Designing a minibinder for a grass leucine-rich repeat protein

A tryptophan sits on a helix beside a short strand in the target, a disease resistance R13L4/SHOC-2-like LRR domain-containing protein from Poaceae. A 70-residue minibinder lies against this site. All structures and binding outcomes here come from computation, not measurement.

Target: MVTELYNLRYLDFSHTKVKQIPASFRKLVNLQVLDLRFSYVEELPLEVTMLTNLRHLHVSAVYEFQERSLNCFSATNIPGNICRLKNLQALQTVSANKDLVSQLGNLTLMRSLAIMKVRQSYIAELWSSLTKMPNLSRLFISAYDMDEILDLKMLKPLPNLKLF

Starting binder: RLVAYLAKRASRIVEEARRVGSPESVRKINALFIEIDDDGIVHVTLIFRDAETGEIRRFSISFTEEELRQ

Predicted structure:
């Protein structure tokens, strides 16, 4: 039983009533995929940041865009050290804050990123971090709330595109 | 690669979006979704508040990676 858990590479708890991720998850050292979409998990424990082989971490779903769909988005709270997981290729959907945005550029292998609750005050820093992700092919960004406005001026061409 | 392509074409995306909303409101968005699909088509969706009506509007545009490089 325990030996089989150490070999686990894929764990899908999506569409379950799971509410908590136990600290014993640190033992899943070979885990590459963790899917918690449509579960009851609201916060990831710090031990998830020890899973250095993670490539895909799905913690919240982005709801389909319907009338007023912005109000249907949810995000899971993520420990501040999640950017230590340098093998991440997919991360969805996380709440933004200044600490996350400042370190996000360390995730250079990112292909798919969904980030919510973004404020205009750090949108330029977020954009700068995204430029360090040459393989990024799917991006979702939403503002902090319906009153927060993200100005598209941050989409201006960057001076050094050779980094890609 | 997506961010580099988007940066090169930001003014074109905004210009095309202006045809469905007021010019000022299209630059000021609540959400942005961008995806390159398996066929190499880039899909961009903007969600914004229309400055005149206060309604939440959606604008979507698609183009190839080749169009982005031009």
């Amino acid at each position: 039983m325990v030996t089989e858990l150490y070999n686990l590479r894929y764990l899908d708890f999506s569409h379950t009533k799971v509410k908590q991720i136990p600290a014993s998850f640190r033992k899943l050292v070979n885990l590459q995929v963790l899917d918690l979409r449509f579960s009851y998990v609201e916060e990831l424990p710090l031990e998830v940041t020890m899973l250095t082989n993670l490539r895909h971490l799905h913690v919240s779903a982005v709801y389909e865009f319907q009338e007023r769909s912005l109000n249907c988005f949810s995000a899971t709270n993520i420990p501040g050290n999640i950017c230590r997981l340098k093998n991440l290729q997919a991360l969805q959907t996380v709440s933004a804050n200044k600490d996350l945005v400042s370190q996000l550029g360390n995730l250079t292998l990112m292909r798919s990123l969904a980030i919510m609750k973004v404020r205009q005050s750090y949108i330029a820093e977020l954009w700068s971090s995204l430029t360090k992700m040459p393989n990024l092919s799917r991006l979702f960004i939403s503002a902090y709330d319906m009153d927060e406005i993200l100005d598209l001026k941050m989409l201006k061409p960057l001076p050094n595109l050779k980094l890609f | 690669r997506l961010v580099a392509y988007l940066a090169k074409r930001a003014s074109r995306i905004v210009e095309e979006a202006r045809r469905v909303g007021s010019p000022e409101s299209v630059r000021k968005i609540n959400a942005l979704f961008i995806e390159i699909d398996d066929d190499g088509i880039v899909h961009v969706t903007l969600i914004f508040r229309d400055a005149e009506t206060g309604e939440i509007r959606r604008f979507s545009i698609s183009f190839t990676e080749e169009e982005l490089r031009q």

That tryptophan is the target's Trp127. Each mutant is compared with the current lead, initially the starting binder. Substituted residues belong to the binder, and the partners they touch belong to the target.

1. What does A31I/I34Y do on the binder's first strand, where Ala31 touches Ser142 and Ile34 packs and backbone-bonds with Leu139? Predicted binding is about the same, so the lead stays. Ile31 adds Leu70 and Phe140, while Tyr34 keeps only the backbone bond. Gains and losses may cancel.

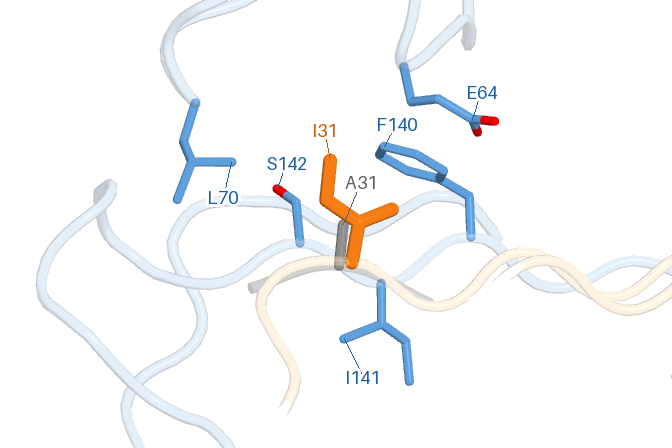
A31I near target Leu70, Phe140 and Ser142, with the old side chain gray, the new one orange and target residues blue. The close-ups each come from a single predicted structure, whose polar contacts are dashed; the text counts only contacts that most of the models share.

2. Binder Leu2, in the first helix, lies against Leu136, Ser137 and Arg138, and strand residue Leu32 backbone-bonds to Ile141. How does L2A/L32Q fare? It is expected to hurt badly and is dropped. No reliable pose emerges. Lost hydrophobic bulk is a plausible cause, at either position.

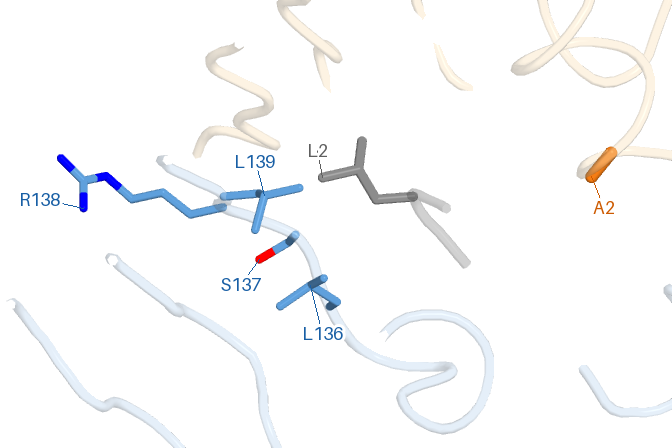
L2A overlaid on the lead's pose, with target Leu136, Ser137 and Arg138.

3. What about R27N/I34M, where loop residue Arg27 backbone-bonds to Leu152 and Ile34 rests on Leu139? No real change is predicted, and the lead stands. Both backbone bonds survive, though Met34 loses the packing, suggesting that the main chain matters most there.

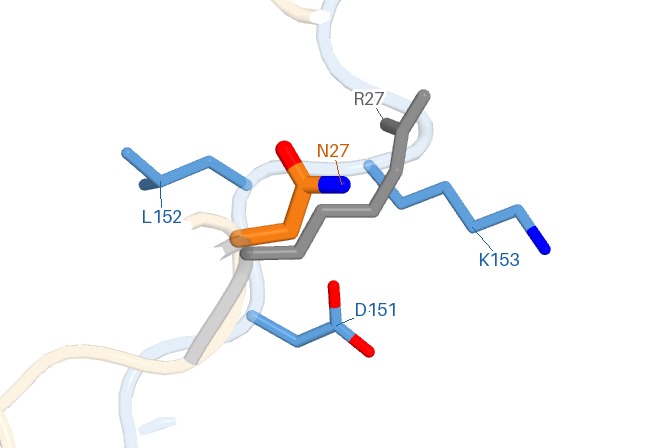
R27N with target Asp151, Leu152 and Lys153.

4. Does R27T alter matters at that same backbone link to Leu152? It is expected to help, and becomes the current lead. Thr27 keeps the bond. Elsewhere, binder Ala7 gains Leu158 and Leu161, and Leu32 gains Trp127, while Leu2 loses contacts. The unchanged contact at position 27 does not explain the gain.

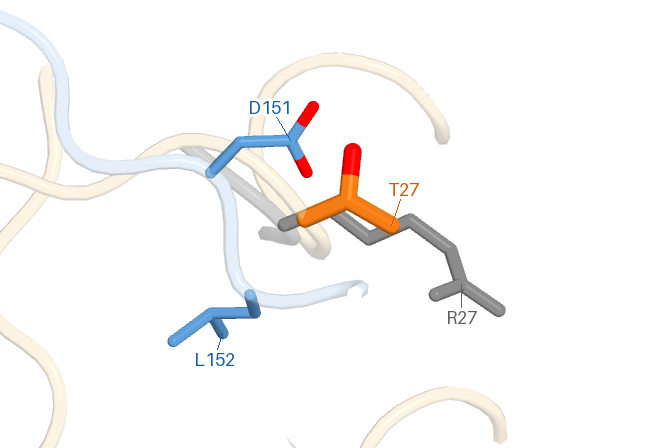
R27T with target Asp151 and Leu152.

5. Helix residue Val3 touches Leu130, Thr131 and Leu161, while Ile34 still meets Leu139. What follows from V3I/I34A? The pair is expected to help and is carried forward. Ile3 trades Leu161 for Trp127 and Leu136, and Ala34 retains the backbone bond. Isoleucine may fill this greasy patch better, though neither substitution is tested alone.

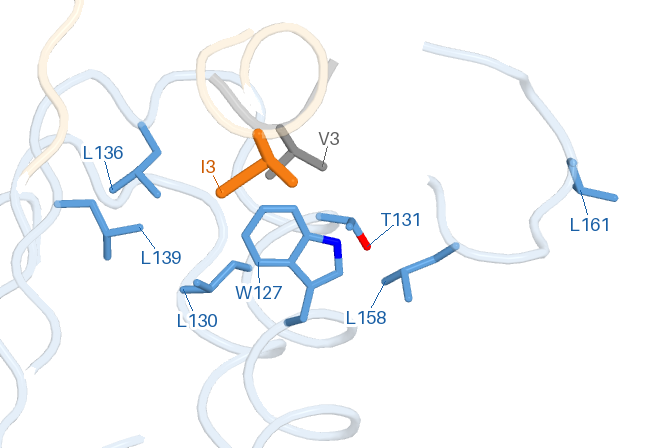
V3I among target Trp127, Leu130, Thr131 and Leu136.

6. How does E35T/R49L compare, given that Glu35 forms a salt bridge with Arg138 and Arg49, on the second strand, grazes Met146? This mutant is expected to hurt and is set aside. Thr35 still touches Arg138 but cannot pair with its charge, the likeliest cost. Leu49 finds no lasting partner.

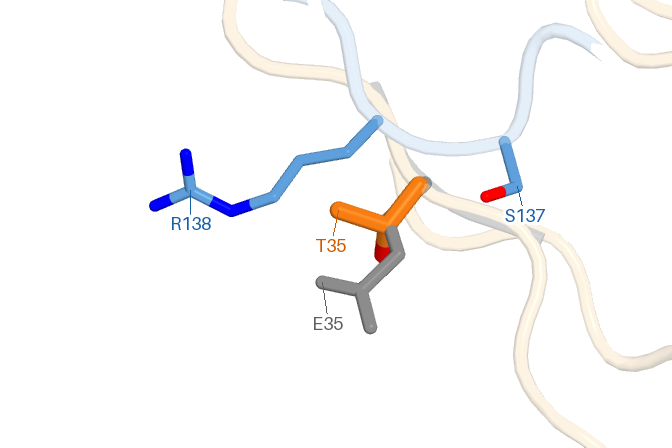
E35T with target Ser137 and Arg138.

7. Asn30, starting the first strand, hydrogen-bonds to the backbones of Ala143, Met146 and Glu148, while Ile41 has no regular partner. What comes of N30K/I41A? It is expected to help and takes the lead. Lys30 keeps those bonds and reaches Leu70, and Ala41 stays off the target. Lysine's charge may suit this acidic loop, but Ala41 could contribute through the fold.

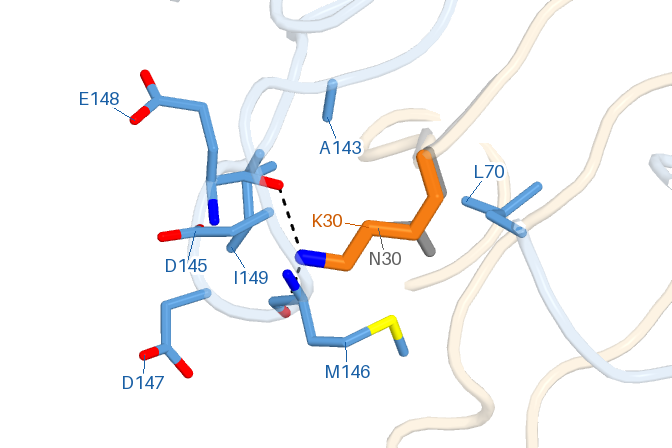
N30K with target Leu70, Ala143, Met146 and Glu148.

8. What happens with L32F/I36T, at strand positions that backbone-bond to Ile141 and Ser137, respectively? The prediction is essentially level, leaving the lead in place. Phe32 adds Leu139, Met154 and Leu155, and Thr36 keeps isoleucine's contacts. A ring apparently fits at position 32, with no net benefit in this pair.

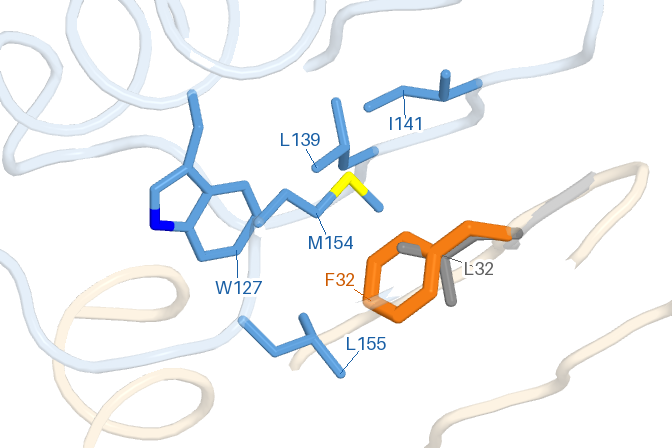
L32F among target Leu139, Ile141, Met154 and Leu155.

9. Does V14L matter, at a helix position with no persistent target contact in the current lead? It is expected to make little difference and is not kept. Leu14 only brushes Leu152 and Lys156, probably too lightly to count.

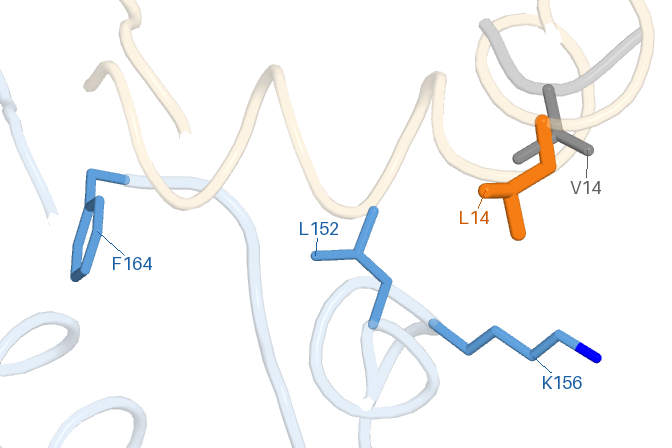
V14L near target Leu152 and Lys156.

10. Loop residue Ile29 nestles against Leu150 and Leu152, and Leu32 pairs with Ile141. Where does I29K/L32Y lead? It is expected to hurt severely and is discarded. The binder has no dependable placement. A charge among leucines or a buried tyrosine hydroxyl could be responsible.

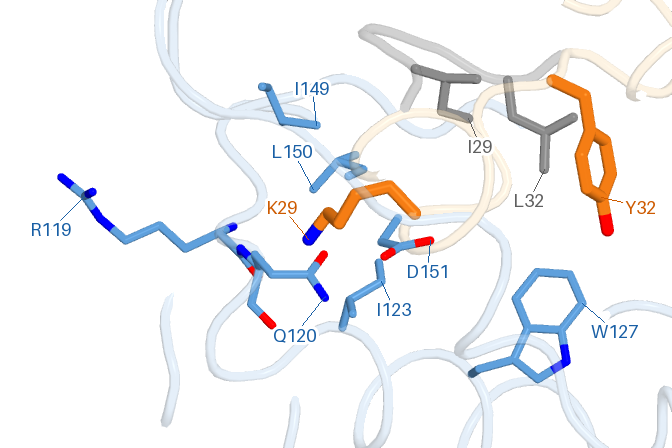
I29K/L32Y overlaid on the lead's pose, with target Trp127, Ile149 and Leu150.

11. What of R18N/L46V, where Arg18 skims Phe164 and second-strand Leu46 touches Leu152? Modelled binding holds steady, as does the lead. Both positions lose contact, while binder Ile13 picks up Leu155. The lost contacts seem peripheral or replaceable.

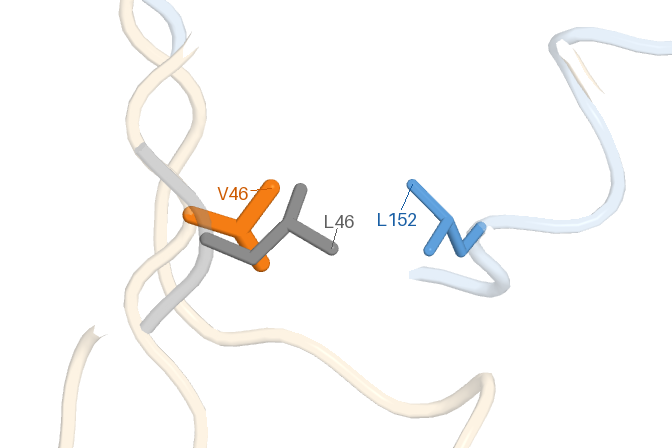
L46V with target Leu152.

12. In the first helix, Leu6 leans on Trp127 and Val14 has no stable partner. How does L6E/V14W turn out? It is expected to hurt, so the lead is unchanged. The binder shifts, with Glu6 barely reaching Pro157 and Trp14 meeting Phe164. A carboxylate probably replaces leucine poorly against the tryptophan, though Trp14's bulk may share the blame.

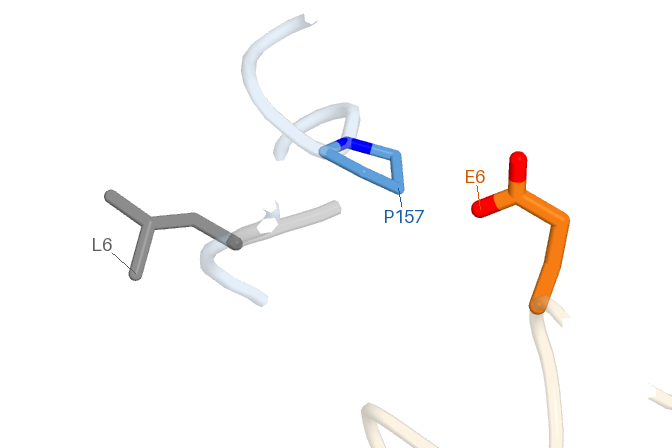
L6E near target Pro157, with the earlier binder overlaid on the mutant's pose.

13. What does K30R/L32A bring, given Lys30's contacts with Leu70, Ala143, Met146 and Glu148, and Leu32's bond to Ile141? The combination is expected to hurt and is not adopted. Arg30 lies against Met146 but loses Leu70 and Glu148. Ala32 keeps its bond and touches Ile141. A poorer loop fit or a cavity left by leucine could explain this.

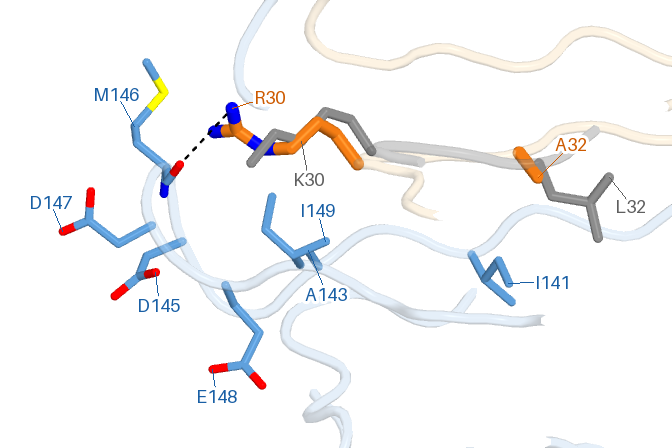
K30R/L32A with target Ile141, Ala143, Met146 and Glu148.

14. Terminal Arg1 lightly touches Pro134 and Leu136, and helix residue Ser11 grazes Leu163. What is the effect of R1M/S11D? It is expected to help, making this the current lead. Met1 backbone-bonds to Pro134, and Asp11 forms a salt bridge with Lys156. Either new link could account for the gain.

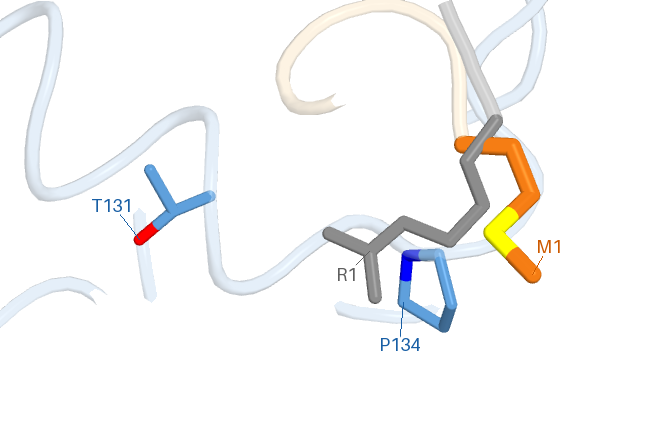
R1M with target Thr131 and Pro134.

15. How does V14A/F33G perform, with Val14 now on Leu152 and strand residue Phe33 on Arg138 and Phe140? It is expected neither to help nor to hurt, and the lead remains. Both small residues make only glancing contact. New links elsewhere, including binder Ile47 to Leu70 and Lys30 to Asp145, may compensate.

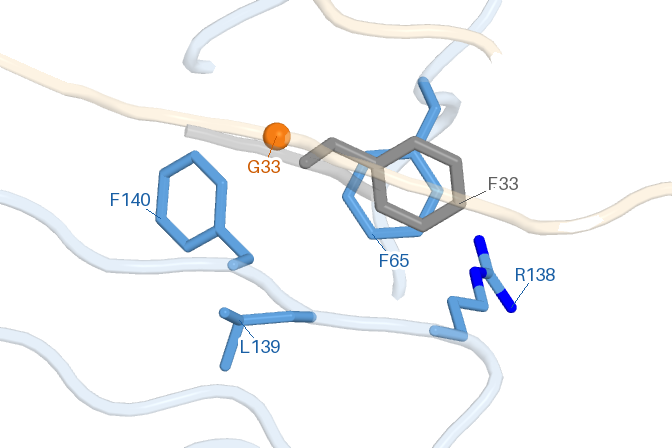
F33G with target Phe65, Arg138 and Phe140.

16. Leu6 rests on Trp127, and third-strand Arg58 hydrogen-bonds to Phe65's backbone. What does L6E/R58P yield? The mutant is expected to hurt greatly and is left behind. The pose moves, Glu6 only skims Phe164, and Pro58 loses contact. Glutamate again seems ill-suited, and proline may also disrupt the strand.

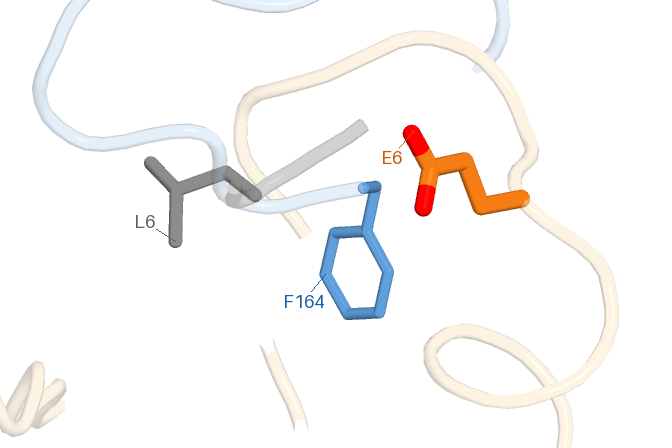
L6E near target Phe164, with the earlier binder overlaid on the mutant's pose.

The best design overall is mutant 14, which carries R1M/V3I/S11D/R27T/N30K/I34A/I41A. It is predicted to bind far better than the start, with a confidently modelled interface.

Final binder: MLIAYLAKRADRIVEEARRVGSPESVTKIKALFAEIDDDGAVHVTLIFRDAETGEIRRFSISFTEEELRQ

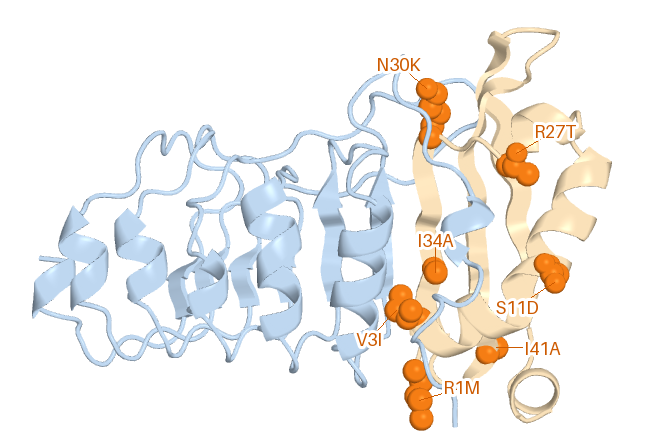
The final complex, with the target pale blue, the binder pale orange and side chains that differ from the start as orange spheres.

What does this target want? The predictions favor a binder strand, residues 30 to 36, whose backbone pairs with the target from Ala143 to Ser137, plus a helix covering the Trp127 patch. They favor hydrophobic side chains at binder Leu2, Ile3, Leu6 and Ile29, and leucine or phenylalanine at 32. Around these, they favor acids at 11 and 35 facing target Lys156 and Arg138, lysine at 30 by the acidic loop, and threonine at 27. Positions 33 and 34 appear tolerant.

The predictions disfavor mutants with a charge at 6 or 29, a small or polar residue at 32, alanine at 2, loss of the acid at 35, or proline at 58. All these warnings come from paired substitutions, so the blame on any single residue is an inference.